# Substitutions in an antibody Fv against an (S)-ureidoglycine aminohydrolase cupin domain

The target is an (S)-ureidoglycine aminohydrolase cupin domain-containing protein.

Target sequence: MTTNAQSTPSFAVHIPDAELEAEPLDPAQIVSGAPVVTGKVLWESADGKQVRGIWQITPGVVTDTEANELFVVVSGRATIEVEGGAVIEVGPGDAAVLREGDRTTWTVHETLRKAYHISL

Starting Fv, numbered sequentially along each chain: VH: EVQLVESGGGLVQPGGSLRLSCATSGFTFEDDIMSWVRQPPGKALEWLGFIKSKANGETTEYSASVKGRFSISRDNSQSILYLQMNTLRAEDSATYYCARNDGDSYQLAYWGQGTSVTVSS VL: DIVMTQSPSSLAVSAGEKVTMSCKSSQSLLSNFSALRFIAWYQQKPGQSPKLLIYWAFHRVSGVPDRFTGSGSGTDFTLTINGVQAEDLAVYYCKQDYMGRTFGGGTKLELK

All structures and outcomes here are computed predictions of the binding interface, not measurements.

1. Heavy Ile33Asp + light Asn32Val + light Ser34Trp. In the starting Fv, the first incumbent, Ile33 rests against target Ala28, Asn32 hydrogen-bonds to target Glu23 and Tyr116, and Ser34 grazes the target. The variant is predicted to bind less tightly than the incumbent. No reliable pose emerges, so contacts cannot explain why.

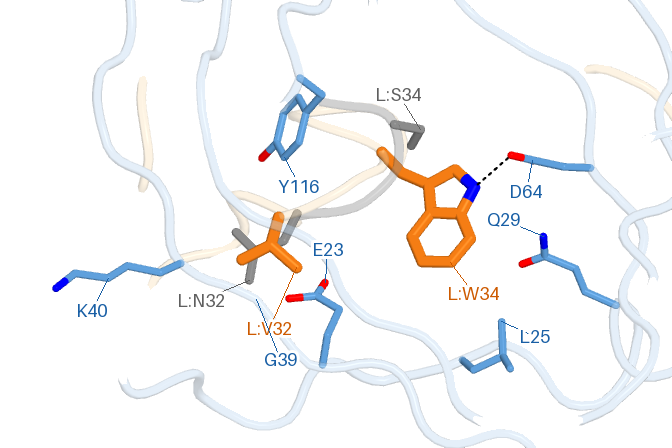
Light Asn32Val and Ser34Trp near target Glu23, Asp64 and Tyr116, with old side chains gray, new ones orange and target residues blue. Throughout, dashed lines are the polar contacts of just the one model drawn; the text follows the consensus of the predictions, so the two can differ.

2. Light Phe33Gly + light Ala35Gln. Phe33 lies against target Trp55 and Asp64, and Ala35 against target Val51 and Ile118. Relative to the incumbent, this design is predicted to bind worse. Its placement is uncertain, but removing a ring and enlarging a small nonpolar residue could each spoil hydrophobic packing.

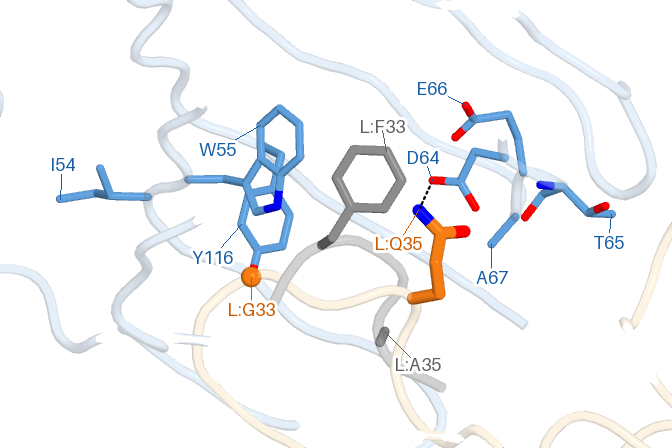
Light Phe33Gly and Ala35Gln near target Trp55, Asp64 and Tyr116.

3. Heavy Phe50Arg + heavy Tyr106Leu. Phe50 covers target Pro27 and Ala28, while Tyr106 meets target Ala28 and Gln29 and hydrogen-bonds to target Thr63. The Fv bearing both underperforms the incumbent in prediction. There is no dependable pose, though this short target helix may prefer aromatic neighbors.

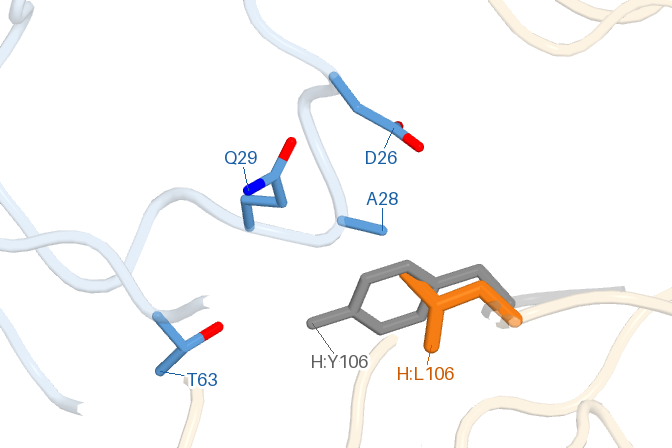
Heavy Tyr106Leu, overlaid on the earlier design's pose, near target Ala28, Gln29 and Thr63.

4. Light Ser31Leu + light Arg101Thr. Ser31 hydrogen-bonds to target Glu23, and Arg101 forms a salt bridge with target Asp26. Carrying these substitutions, the modelled complex appears less stable than the incumbent's. The pose is unresolved, so the loss of partners for the two carboxylates is only a possible cause.

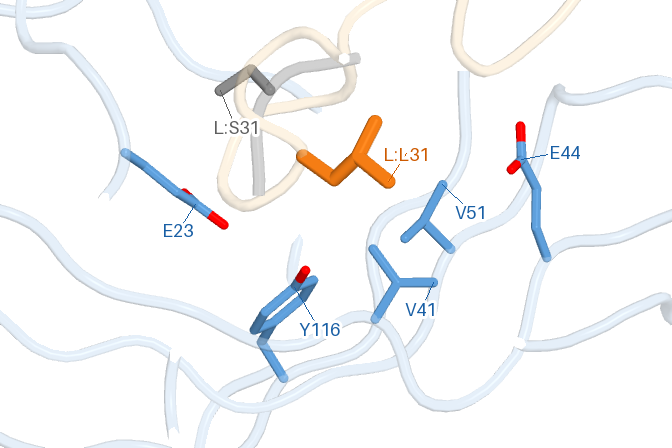
Light Ser31Leu near target Glu23, Val41 and Tyr116.

5. Heavy Lys52Asp + heavy Tyr106His + light Phe33Ile. Lys52 donates hydrogen bonds to the backbone of target Pro27 and Ile30, Tyr106 sits on target Ala28 and Gln29, and Phe33 on target Trp55. This design is expected to trail the incumbent in binding. Again no pose can be trusted, although aspartate cannot replace lysine as a donor to backbone carbonyls.

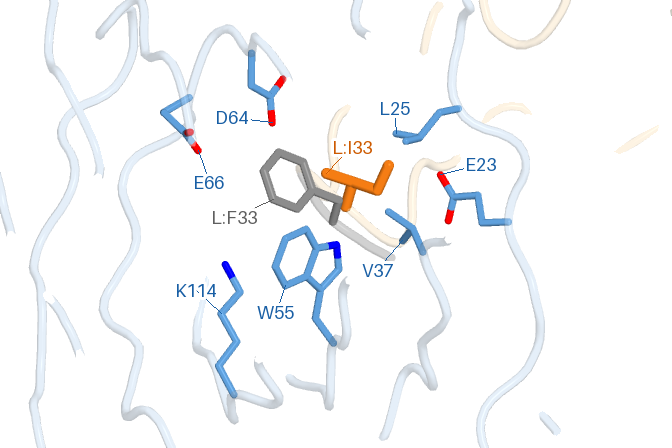
Light Phe33Ile near target Trp55, Asp64 and Lys114.

6. Heavy Gly103Arg + light Leu36Arg + light Phe38Tyr. Gly103 skims target Thr65, Leu36 skims target Leu120, and Phe38 has no lasting contact. This is predicted to be a far better binder, and it becomes the incumbent. Arg36 hydrogen-bonds to the backbone of target Glu66, Tyr38 just reaches target Gln29, and light Asn32 and Phe33 gain hydrogen bonds. Heavy Arg103 sits near the like charge of target Arg103. The added bonds may outweigh that repulsion, but no substitution can be credited alone.

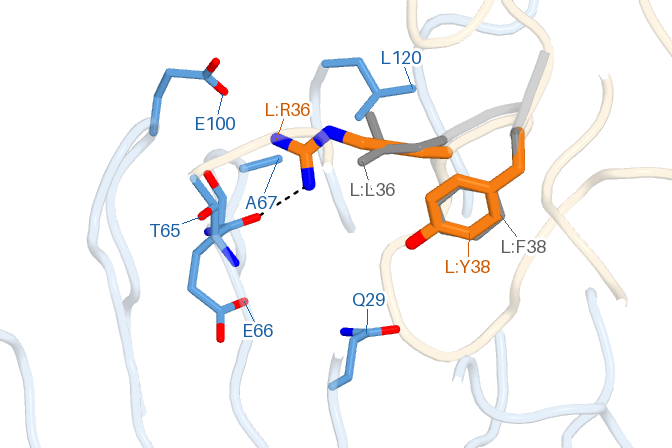
Light Leu36Arg and Phe38Tyr near target Gln29, Glu66 and Glu100.

7. Heavy Phe50Met + light Ser34Val. Phe50 packs against target Pro27 and Ala28, and Ser34 brushes target Asp64, Ile118 and Leu120. The variant is predicted to bind far less tightly than the incumbent. Both new residues keep the same neighbors, while light Asn32 and Phe33 lose their recently gained hydrogen bonds. The contacts hardly account for so large a drop.

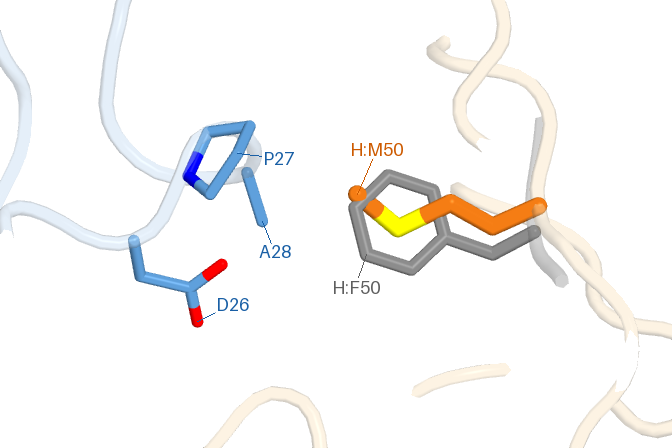
Heavy Phe50Met near target Asp26, Pro27 and Ala28.

8. Heavy Asn56Arg + light Asp97Asn. Asn56 only grazes target Val31, as Asp97 does target Asp26. Relative to the incumbent, this design is expected to bind better, and it takes over. Arg56 packs against target Val31 and hydrogen-bonds to the backbone of target Ala28, while Asn97 remains peripheral. Arginine's reach and the removal of a negative charge near target Asp26 may both help.

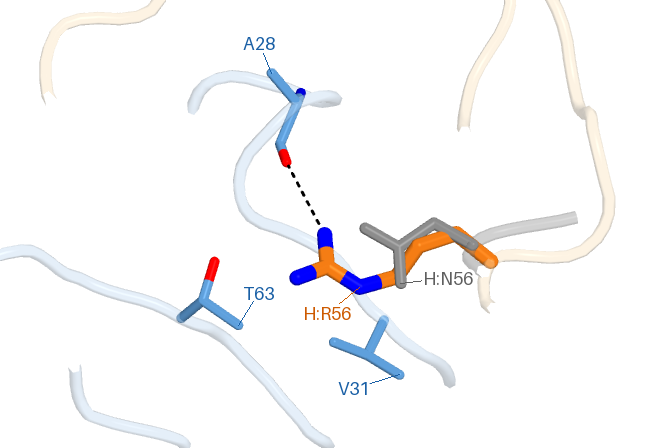
Heavy Asn56Arg near target Ala28, Val31 and Thr63.

9. Heavy Phe50Trp + heavy Arg56Tyr + light Phe33Pro. Phe50 and Arg56 engage the target from Pro27 to Val31, and Phe33 contacts target Trp55 and Asp64. The Fv bearing these is computed to underperform the incumbent by a wide margin. Trp50 keeps its neighbors, Pro33 trades target Asp64 for Lys114, and Tyr56 touches target Val31 without the backbone bond. Heavy Arg103 also loses a salt bridge to target Glu83. These polar losses may contribute.

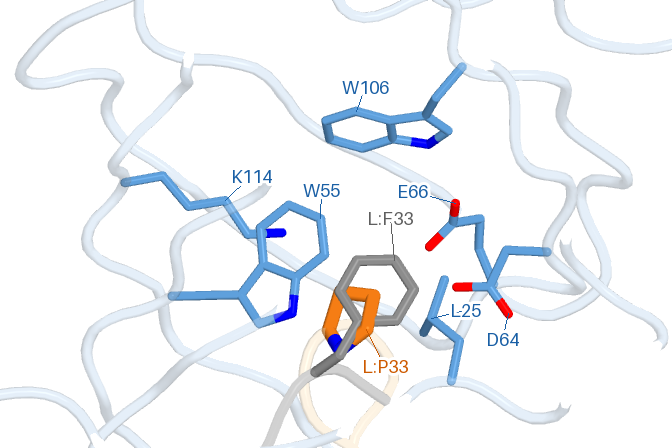
Light Phe33Pro near target Trp55, Asp64 and Lys114.

10. Heavy Lys52Val + heavy Arg56Leu + light Phe33Val. Lys52 and Arg56 bond to the target backbone at Pro27, Ala28 and Ile30, while Phe33 leans on target Trp55. With these substitutions, the modelled complex appears far less stable than the incumbent's. Val52 and Leu56 offer only packing, and Val33 shifts toward target Val37 and Thr38. Aliphatic side chains cannot donate hydrogen bonds, which plausibly explains part of the loss.

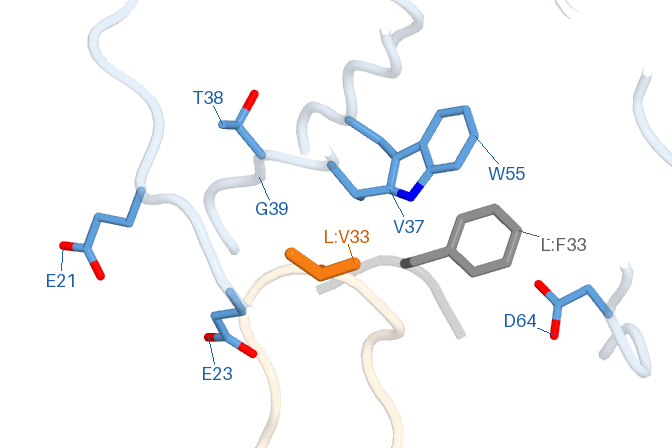
Light Phe33Val near target Val37, Thr38 and Trp55.

11. Heavy Phe50Pro + heavy Lys52Met. Phe50 covers target Pro27 and Ala28, and Lys52 bonds to the adjoining backbone. This design is expected to fall behind the incumbent in binding. Pro50 makes no persistent contact, and Met52 merely rests on target Pro27. Losing both the ring and the donor probably loosens the hold on this helix.

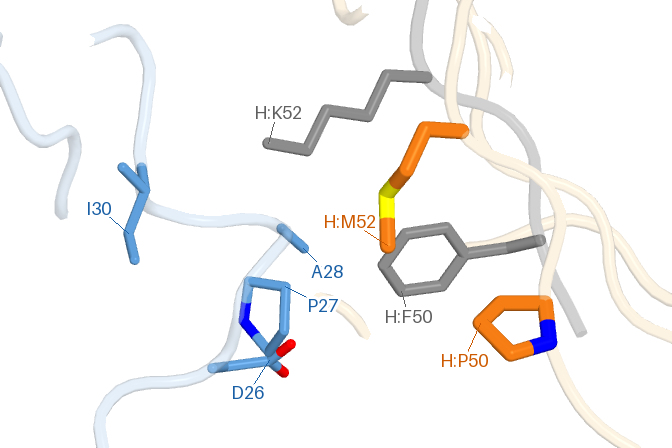
Heavy Lys52Met and Phe50Pro near target Pro27, Ala28 and Ile30.

12. Light Asn32Ile + light Trp56Tyr. Asn32 lies against target Gly39 and Lys40, its backbone bonded to target Glu23, and Trp56 packs against target Thr65. As modelled, this is a poorer binder than the incumbent. Ile32 gains contacts, but Tyr56 scarcely reaches target Thr65, and heavy Asp104 exchanges its side-chain bond to that residue for a backbone one. A weaker grip there may offset the gains.

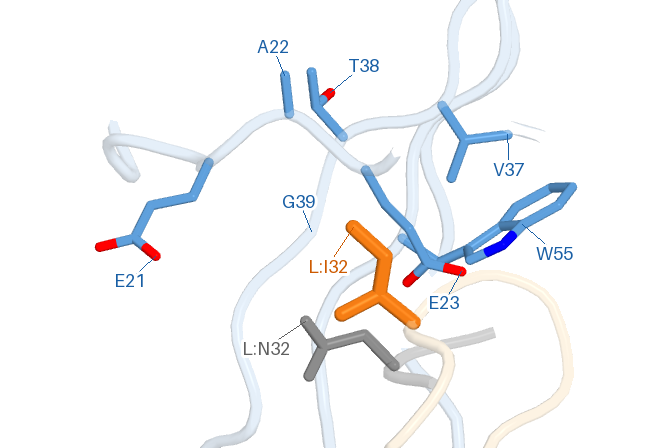
Light Asn32Ile near target Glu23, Gly39 and Trp55.

13. Light Met99Gly + light Arg101Tyr. Met99 rests on target Pro24, and Arg101 pairs with target Asp26. The variant is predicted to bind more tightly and becomes the incumbent. Gly99 nearly loses contact, while Tyr101 both hydrogen-bonds to and packs against target Asp26. Light Asn32 adds packing with target Trp55 and Tyr116, and light Phe33 with target Trp106. The pair may let the light chain seat more closely, making the salt bridge dispensable.

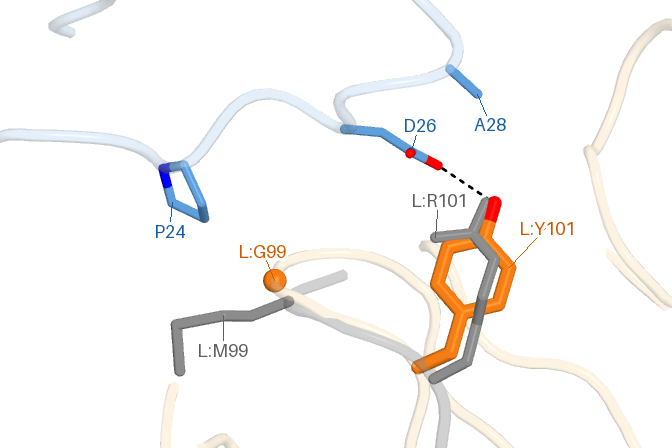
Light Arg101Tyr and Met99Gly near target Pro24, Asp26 and Ala28.

14. Light Asn32Tyr + light Phe58Tyr. Asn32 hydrogen-bonds to target Glu23 and Tyr116 amid close packing, and Phe58 lies against target Lys49. Relative to the incumbent, this design is computed to bind worse. Tyr58 keeps its contact, but Tyr32 turns toward target Glu21, giving up asparagine's side-chain bonds, and light Phe33 leaves target Trp106. The ring may be too large for asparagine's niche.

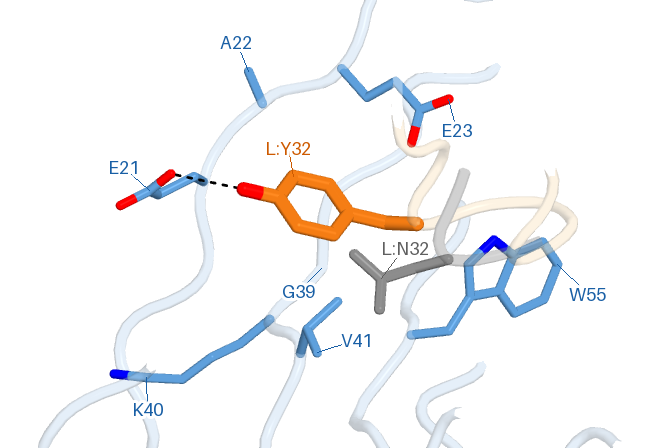
Light Asn32Tyr near target Glu21, Glu23 and Lys40.

Design 13 is the best overall, with a confidently modelled interface and far better predicted binding than the start. It carries heavy Asn56Arg + Gly103Arg and light Leu36Arg + Phe38Tyr + Asp97Asn + Met99Gly + Arg101Tyr.

Final sequence: VH: EVQLVESGGGLVQPGGSLRLSCATSGFTFEDDIMSWVRQPPGKALEWLGFIKSKARGETTEYSASVKGRFSISRDNSQSILYLQMNTLRAEDSATYYCARNDRDSYQLAYWGQGTSVTVSS VL: DIVMTQSPSSLAVSAGEKVTMSCKSSQSLLSNFSARRYIAWYQQKPGQSPKLLIYWAFHRVSGVPDRFTGSGSGTDFTLTINGVQAEDLAVYYCKQNYGGYTFGGGTKLELK

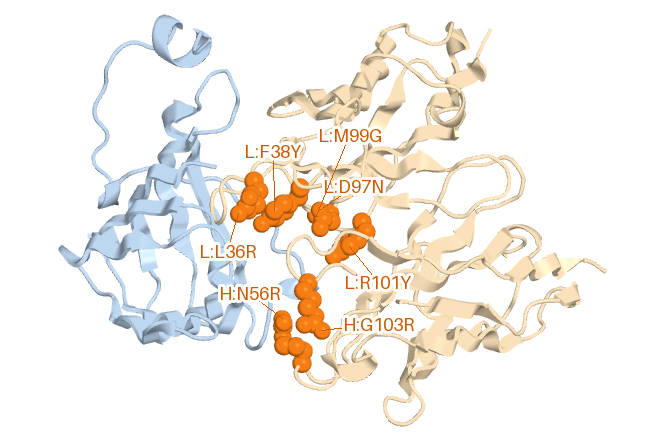
The final complex, with the target pale blue, the Fv pale orange and side chains that differ from the start as orange spheres.

Around target Pro27 to Val31, the predictions favor aromatic packing from heavy Phe50 and Tyr106, with long donors at heavy Lys52 and Arg56 reaching the target backbone. At target Glu23, Trp55 and Tyr116, they favor compact, polar light Asn32 beside aromatic light Phe33. Target Asp26 suits light Tyr101, accompanied by Gly99 and neutral Asn97. Light Arg36 and Arg37 pair with target Glu100 and Glu44, and heavy Asp104 with target Arg103, while light Ala35 and Trp56 supply packing.

The predictions disfavor replacing heavy Phe50 or light Phe33, even with other hydrophobic residues, removing the donors at heavy 52 and 56, and putting aliphatic or bulky residues at light 32. Because every substitution comes with others, these preferences are inferred from combinations.